Engineer: The target is a DUF3127 domain-containing protein from Elizabethkingia.

Target sequence: MELRGILLNKSEVKTFESGFSIQEFYLDCKRFNPNTGEPIENVLKFQTSRSVVLDTLSGLSKGQNVIVSFNPQGRVYDKKDGTGKGHAQNLDAWKIEIIQNNNTSGDHVGIDEDPDLPF

Starting nanobody, numbered sequentially along the chain: QVKLEESGGGLVQAGGSLRLSCAASERLDDNYLMAWFRQAPGAEREFVAVIKLEDGSTYYADSVKGRFTISRDNAKVTVYLQMNNLKREDTAVYFCAVLIFPTGFEDDEGYHYWGQGTQVTVSS

The predicted pose of the binder on its target:
Amino acid sequence: MELRGILLNKSEVKTFESGFSIQEFYLDCKRFNPNTGEPIENVLKFQTSRSVVLDTLSGLSKGQNVIVSFNPQGRVYDKKDGTGKGHAQNLDAWKIEIIQNNNTSGDHVGIDEDPDLPF
Amino acid sequence: QVKLEESGGGLVQAGGSLRLSCAASERLDDNYLMAWFRQAPGAEREFVAVIKLEDGSTYYADSVKGRFTISRDNAKVTVYLQMNNLKREDTAVYFCAVLIFPTGFEDDEGYHYWGQGTQVTVSS
Repeated sequence: MELRGILLNKSEVKTFESGFSIQEFYLDCKRFNPNTGEPIENVLKFQTSRSVVLDTLSGLSKGQNVIVSFNPQGRVYDKKDGTGKGHAQNLDAWKIEIIQNNNTSGDHVGIDEDPDLPF
Repeated sequence: QVKLEESGGGLVQAGGSLRLSCAASERLDDNYLMAWFRQAPGAEREFVAVIKLEDGSTYYADSVKGRFTISRDNAKVTVYLQMNNLKREDTAVYFCAVLIFPTGFEDDEGYHYWGQGTQVTVSS
């Protein structure tokens, strides 16, 4: 799956003893209502352990426009309190492309105000 | 329903050692992570260590690096925390937990299964 978004923030890279590394990041994937033109909030959290994506993220700055390629992952699990099933989900990024505005004077679509994020 | 049961807590003198165990009621998926958290009186619960069940790879909080060792058995139903050179600041209730996806592994709010905790008290 692919989504276009603006980088809001990225976590520190966490590296296990084996060299397995994980990083999280938030994208503003804001969309617009086709009937009213009003913005539809869509802030998504992604994670990655792919070295190529980690390398791309290391060079990315807040406000840059990207295309993320990812796999949604989900599992149903038994809740500890015995009240039924829970659900766990993440967005596993495997590619990031920086969008270059070749038909414009280097303008980009940015966010003037940031949402309040956990990191 | 997965149940986690911690054991091995107790009273130990500073500089001493303890080994904690966490037994799962059933074999867990190889893709899961198992972790230890701790909570001192009046403090927030904090990350201690995590192990990937698939390959045994580990990650440690800076405060315990070099002193604590997390490990697992080959059946992947028990996780251990070997705690060496214990300090007074290691006094806490220690919790075992399971995480289905590796994202946010230092954040206790992301964990799906929790044990009841075992008390560790380090005296001078």

Analyst: Every structure and outcome here is a computational prediction, not a measurement.

Engineer: What does S57T do in the binder's CDR2?

Analyst: Computed binding goes down. S57 touches the target's F16 and hydrogen-bonds to its S18. Threonine's extra methyl may crowd that spot, but the variant cannot be placed reliably enough to tell.

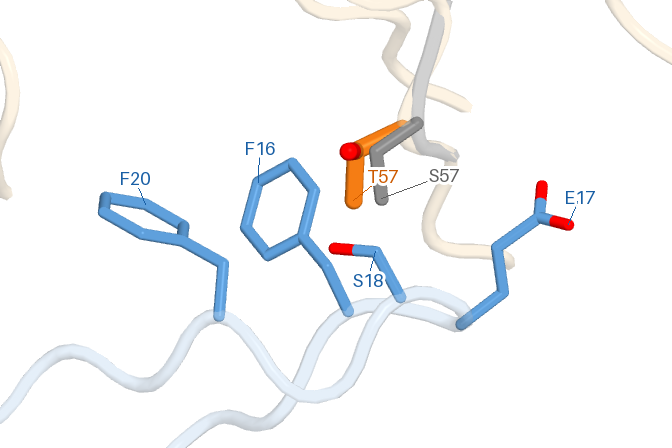
S57T overlaid on the earlier pose, with the old side chain gray, the new one orange and target F16, E17, S18 and F20 blue. Throughout, dashed lines are the polar contacts of just the one model drawn; a bond that most other predictions lack is treated as absent in the text.

Engineer: And Y32L, in CDR1?

Analyst: Predicted binding is about unchanged. Tyrosine lies against target R75 and hydrogen-bonds to it, while leucine hardly reaches it, suggesting those tyrosine contacts add little.

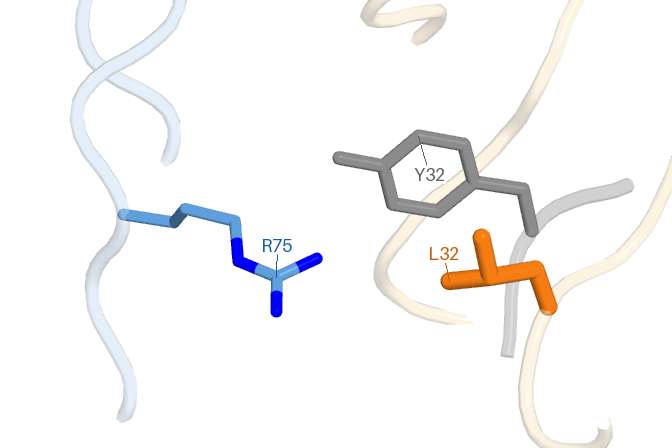
Y32L beside target R75.

Engineer: What about I100T with Y113R, both in CDR3?

Analyst: The pair is predicted to impair binding. Both original residues rest on target Y77, and I100 also meets target R75. The variant's placement is uncertain, so lost nonpolar contact is only a possible cause.

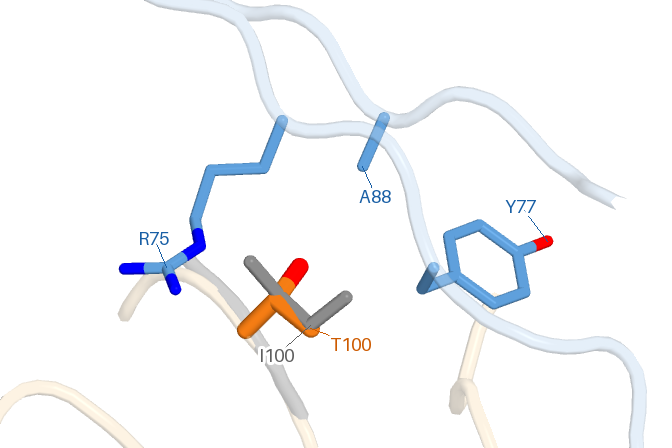
I100T overlaid on the earlier pose, near target R75, Y77 and A88.

Engineer: How about D55N in CDR2 with G104D in CDR3?

Analyst: That variant comes out behind in the prediction. Originally, D55 grazes target S18 and G104 grazes target E24. A new acid might repel E24, but there is no dependable pose, and neither swap is isolated.

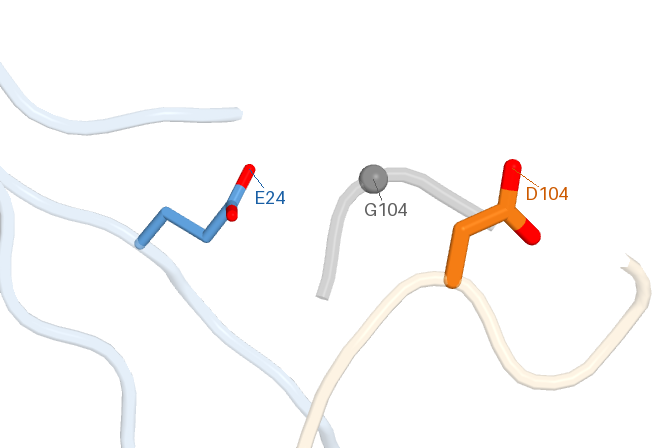
G104D beside target E24.

Engineer: Back in CDR1, what does Y32D do?

Analyst: Computed binding goes up sharply, making this the working design. Aspartate replaces tyrosine's contacts with a salt bridge to target R75. Since leucine made no difference, the negative charge probably matters more than removing the ring. Binder T103 also gains a hydrogen bond to target K45, and the G104 backbone gains one to target E24.

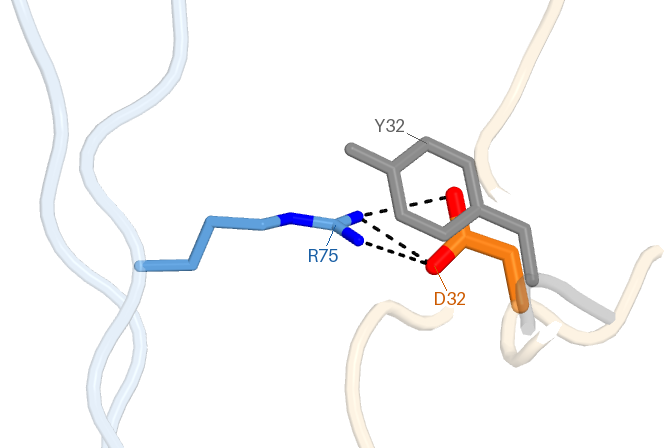
Y32D beside target R75.

Engineer: What if S57D in CDR2 is combined with T103S in CDR3?

Analyst: Together they are predicted to stabilize the complex, and both are kept. D57 hydrogen-bonds to the target backbone at E17, S18 and F20, where serine bonded only to S18; a carboxylate suits a loop's backbone NH groups. S103 loses threonine's hydrogen bonds to target E24 and K45, but its backbone bonds to target Q47. Binder K65 gains a salt bridge to target E17. Neither swap can take sole credit.

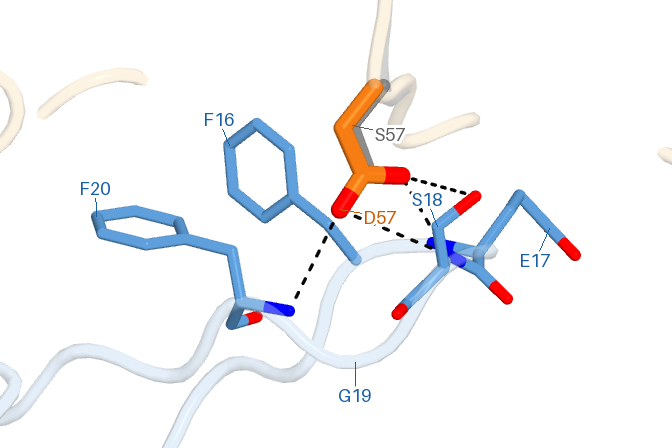
S57D beside target residues F16 through F20.

Engineer: And D57I with P102H, in those same loops?

Analyst: This falls far behind in the prediction. Isoleucine touches target F16, S18 and F20 but makes none of aspartate's hydrogen bonds. Histidine keeps proline's contact with target I22 while losing F20, and binder K65's salt bridge disappears. The polar losses may explain it, though either swap could contribute.

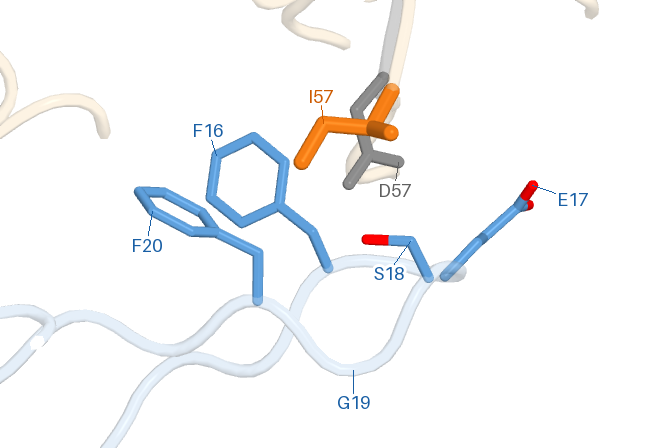
D57I beside target residues F16 through F20.

Engineer: What happens with F105E in CDR3?

Analyst: It is predicted to destabilize the complex severely. F105 nestles against target K14, F16 and I22. No trustworthy pose emerges for glutamate, but a charge probably suits this largely nonpolar patch poorly.

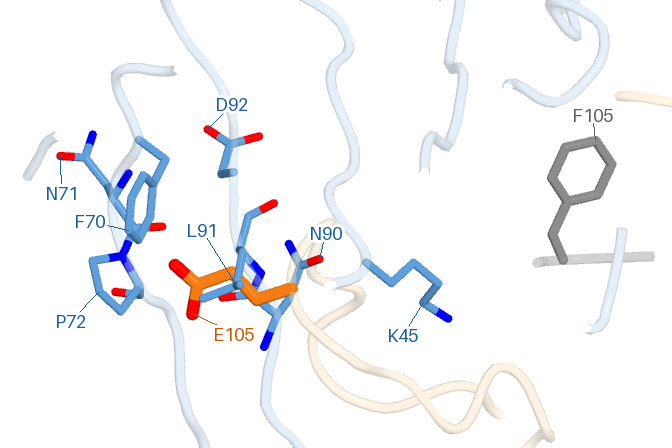
F105E overlaid on the earlier pose, with target K45, F70 through P72 and N90 through D92.

Engineer: How does Y59E in CDR2 fare alongside I100A in CDR3?

Analyst: Computed binding goes down steeply. Y59 covers target K14, T15 and F16, while I100 meets target R75, Y77 and A88. The swaps plausibly strip packing from both patches, though the new arrangement is unresolved.

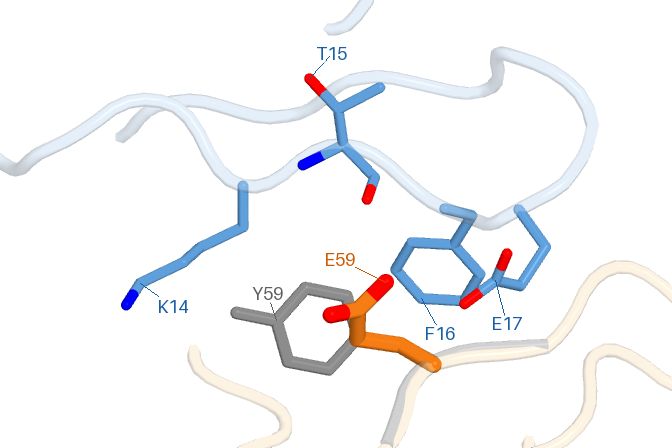
Y59E overlaid on the earlier pose, near target K14 through E17.

Engineer: What about F105Y with Y113F in CDR3?

Analyst: They are predicted to impair binding greatly. One adds a hydroxyl where F105 meets target F16 and I22. The other removes one from Y113, which touches target Y77 and hydrogen-bonds to the target's D78 backbone. Either could be costly, and the variant has no reliable pose to inspect.

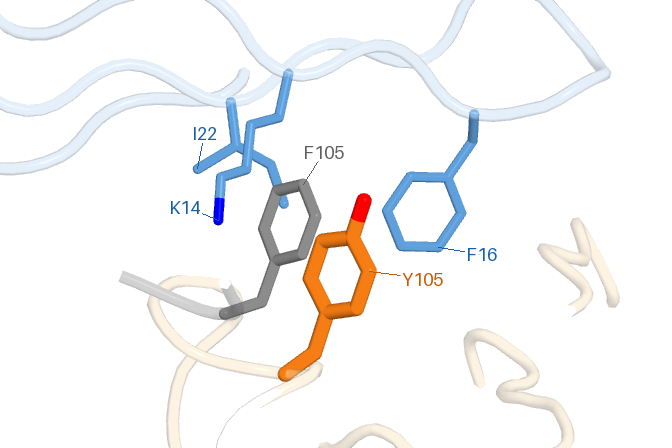
F105Y with target K14, F16 and I22.

Engineer: And Y59H alone, in CDR2?

Analyst: It comes out behind in the prediction. Histidine keeps contact with target F16 and hydrogen-bonds to the T15 backbone, but loses tyrosine's packing against K14 and T15. Binder K65 also loses its salt bridge. The broader ring seems worth more than the new bond.

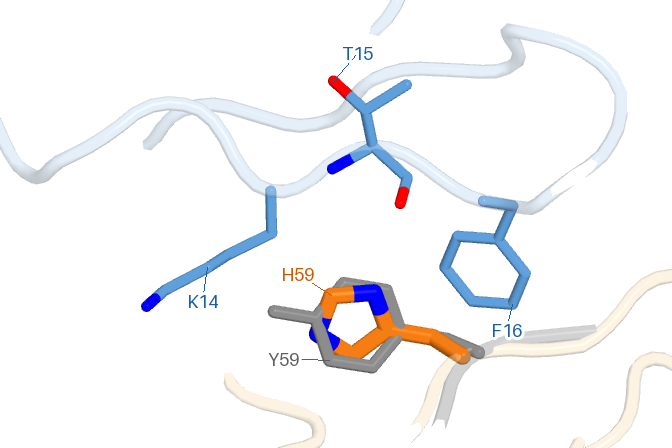
Y59H with target K14, T15 and F16.

Engineer: What does I100F do in CDR3?

Analyst: It is predicted to improve binding and joins the working design. Phenylalanine touches the same target residues, R75, Y77 and A88, but its ring may fit better against arginine and tyrosine. Binder P102 gains contact with target Q47, while binder D29 loses its salt bridge to R75.

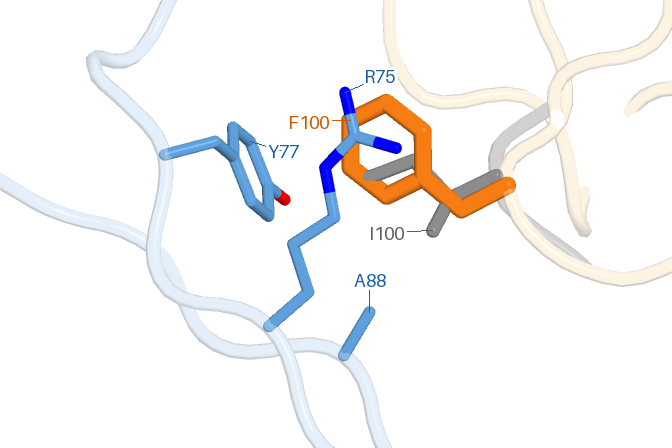
I100F with target R75, Y77 and A88.

Engineer: And next door, F101M?

Analyst: Computed binding goes down. Methionine retains phenylalanine's contacts with target Q73, A88, Q89 and N90 and adds G74, so those alone don't explain it. A rigid ring may brace the loop, since binder F100 and P102 lose touch with target A88 and Q47, respectively.

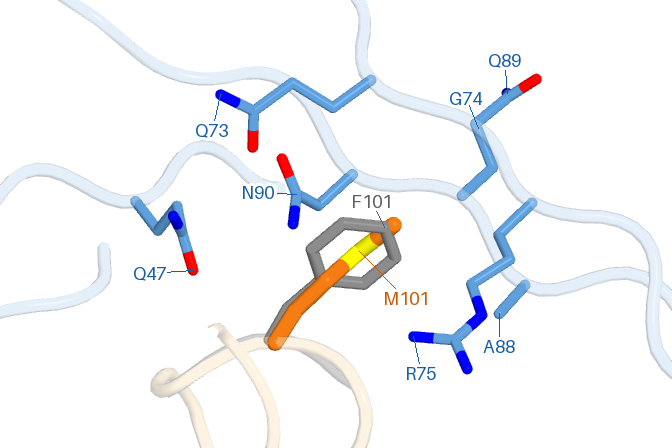
F101M with target Q47, Q73 through R75 and A88 through N90.

Engineer: Suppose D57S in CDR2 comes with F105L in CDR3?

Analyst: The prediction is about level, so neither is adopted. Serine gives up backbone bonds to target E17 and F20. Leucine holds target F16 and I22 but loses K14, while binder S103 gains hydrogen bonds to target E24 and K45. Gains and losses may cancel.

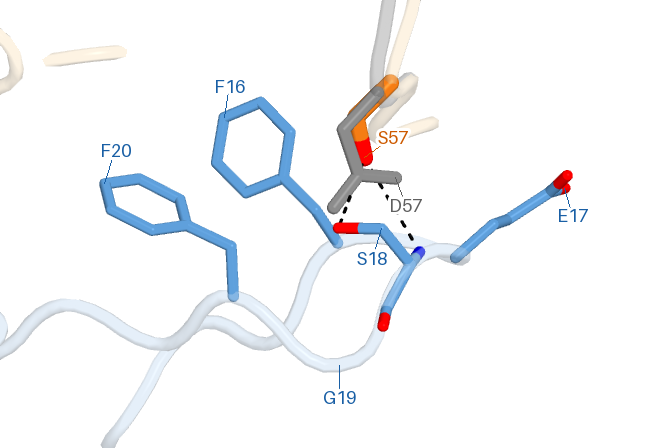
D57S beside target residues F16 through F20.

Engineer: What about F105L with H112V, both in CDR3?

Analyst: This variant comes out ahead in the prediction and becomes the working design. Leucine again keeps target F16 and I22 without K14, and valine keeps histidine's contact with target Y77 without A88. Binder S103 hydrogen-bonds to target E24 and K45, and the G104 backbone to E24. Smaller side chains may let the loop settle, though neither swap appears alone.

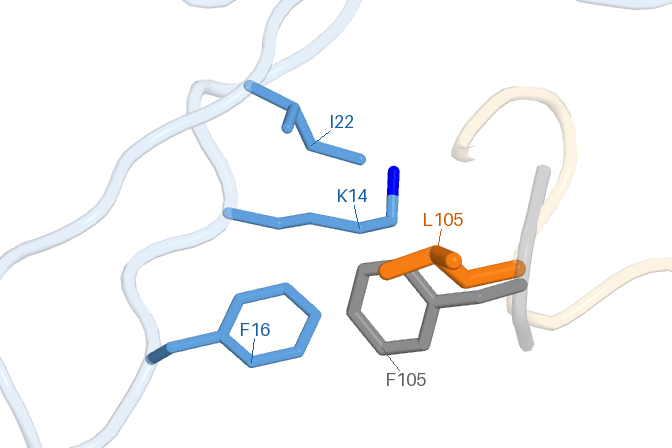
F105L with target K14, F16 and I22.

Engineer: How does P102L fare in CDR3?

Analyst: Computed binding holds steady, so proline stays. It only brushes target I22 and Q47, whereas leucine presses against both and F20. Binder L33 and F100 lose contact with target F16 and A88, respectively, perhaps offsetting that.

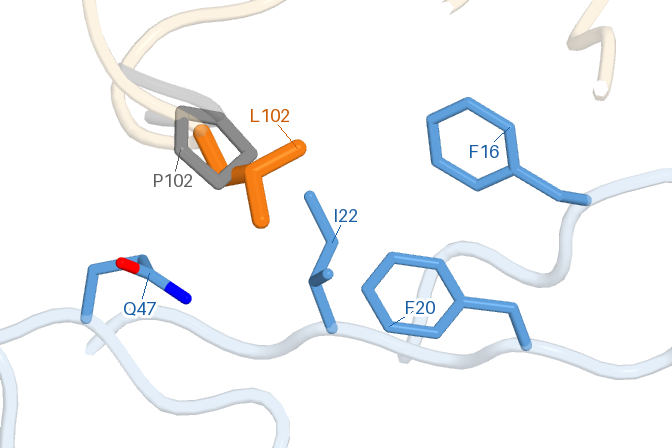
P102L with target F16, F20, I22 and Q47.

Engineer: And D29R, in CDR1?

Analyst: Predicted binding is essentially the same, and the swap is not kept. D29 by now scarcely reaches target R75. Arginine lies against it, but repulsion between like charges may cancel the added contact.

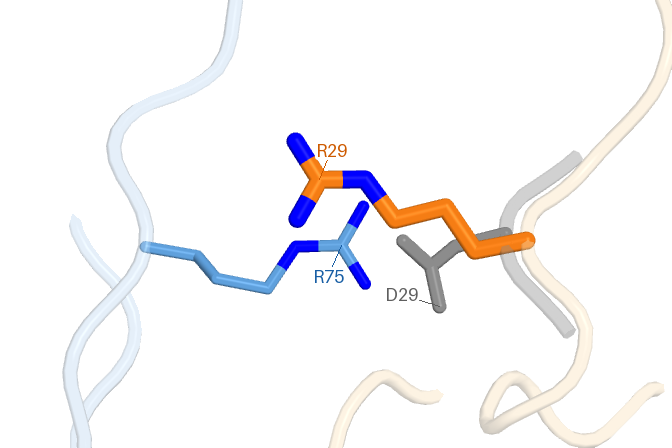
D29R beside target R75.

Engineer: Which design is best overall?

Analyst: The one carrying Y32D, S57D, I100F, T103S, F105L and H112V. It comes out far ahead of the start in the prediction, with a confidently modelled interface.

Final sequence: QVKLEESGGGLVQAGGSLRLSCAASERLDDNDLMAWFRQAPGAEREFVAVIKLEDGDTYYADSVKGRFTISRDNAKVTVYLQMNNLKREDTAVYFCAVLFFPSGLEDDEGYVYWGQGTQVTVSS

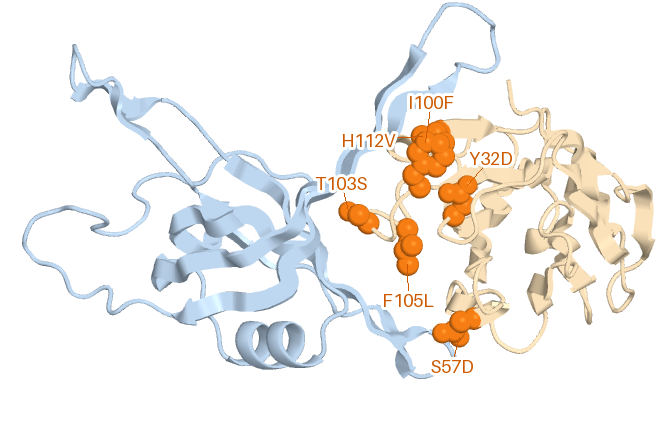
The whole final complex, with the target pale blue, the binder pale orange and side chains that differ from the start as orange spheres.

Engineer: So what does this target want from a binder?

Analyst: The predictions favor an acid at binder position 32 to pair with target R75. They also favor aromatic rings: binder F100 against target R75, Y77 and A88, binder F101 across the target strands around Q73 and Q89, and binder Y59 over target K14 through F16. Position 105 appears to need a nonpolar side chain, leucine or phenylalanine, against target F16 and I22.

With support only from paired swaps, they favor aspartate at 57 for the target's loop backbone around S18, serine at 103 near target E24 and K45, and valine at 112, which joins binder Y113 on target Y77.

They disfavor glutamate at 105, histidine at 59, methionine at 101 and threonine at 57. Isoleucine at 57, smaller residues at 100, an acid at 104 and tyrosine at 105 also look risky, though each appears only alongside another swap.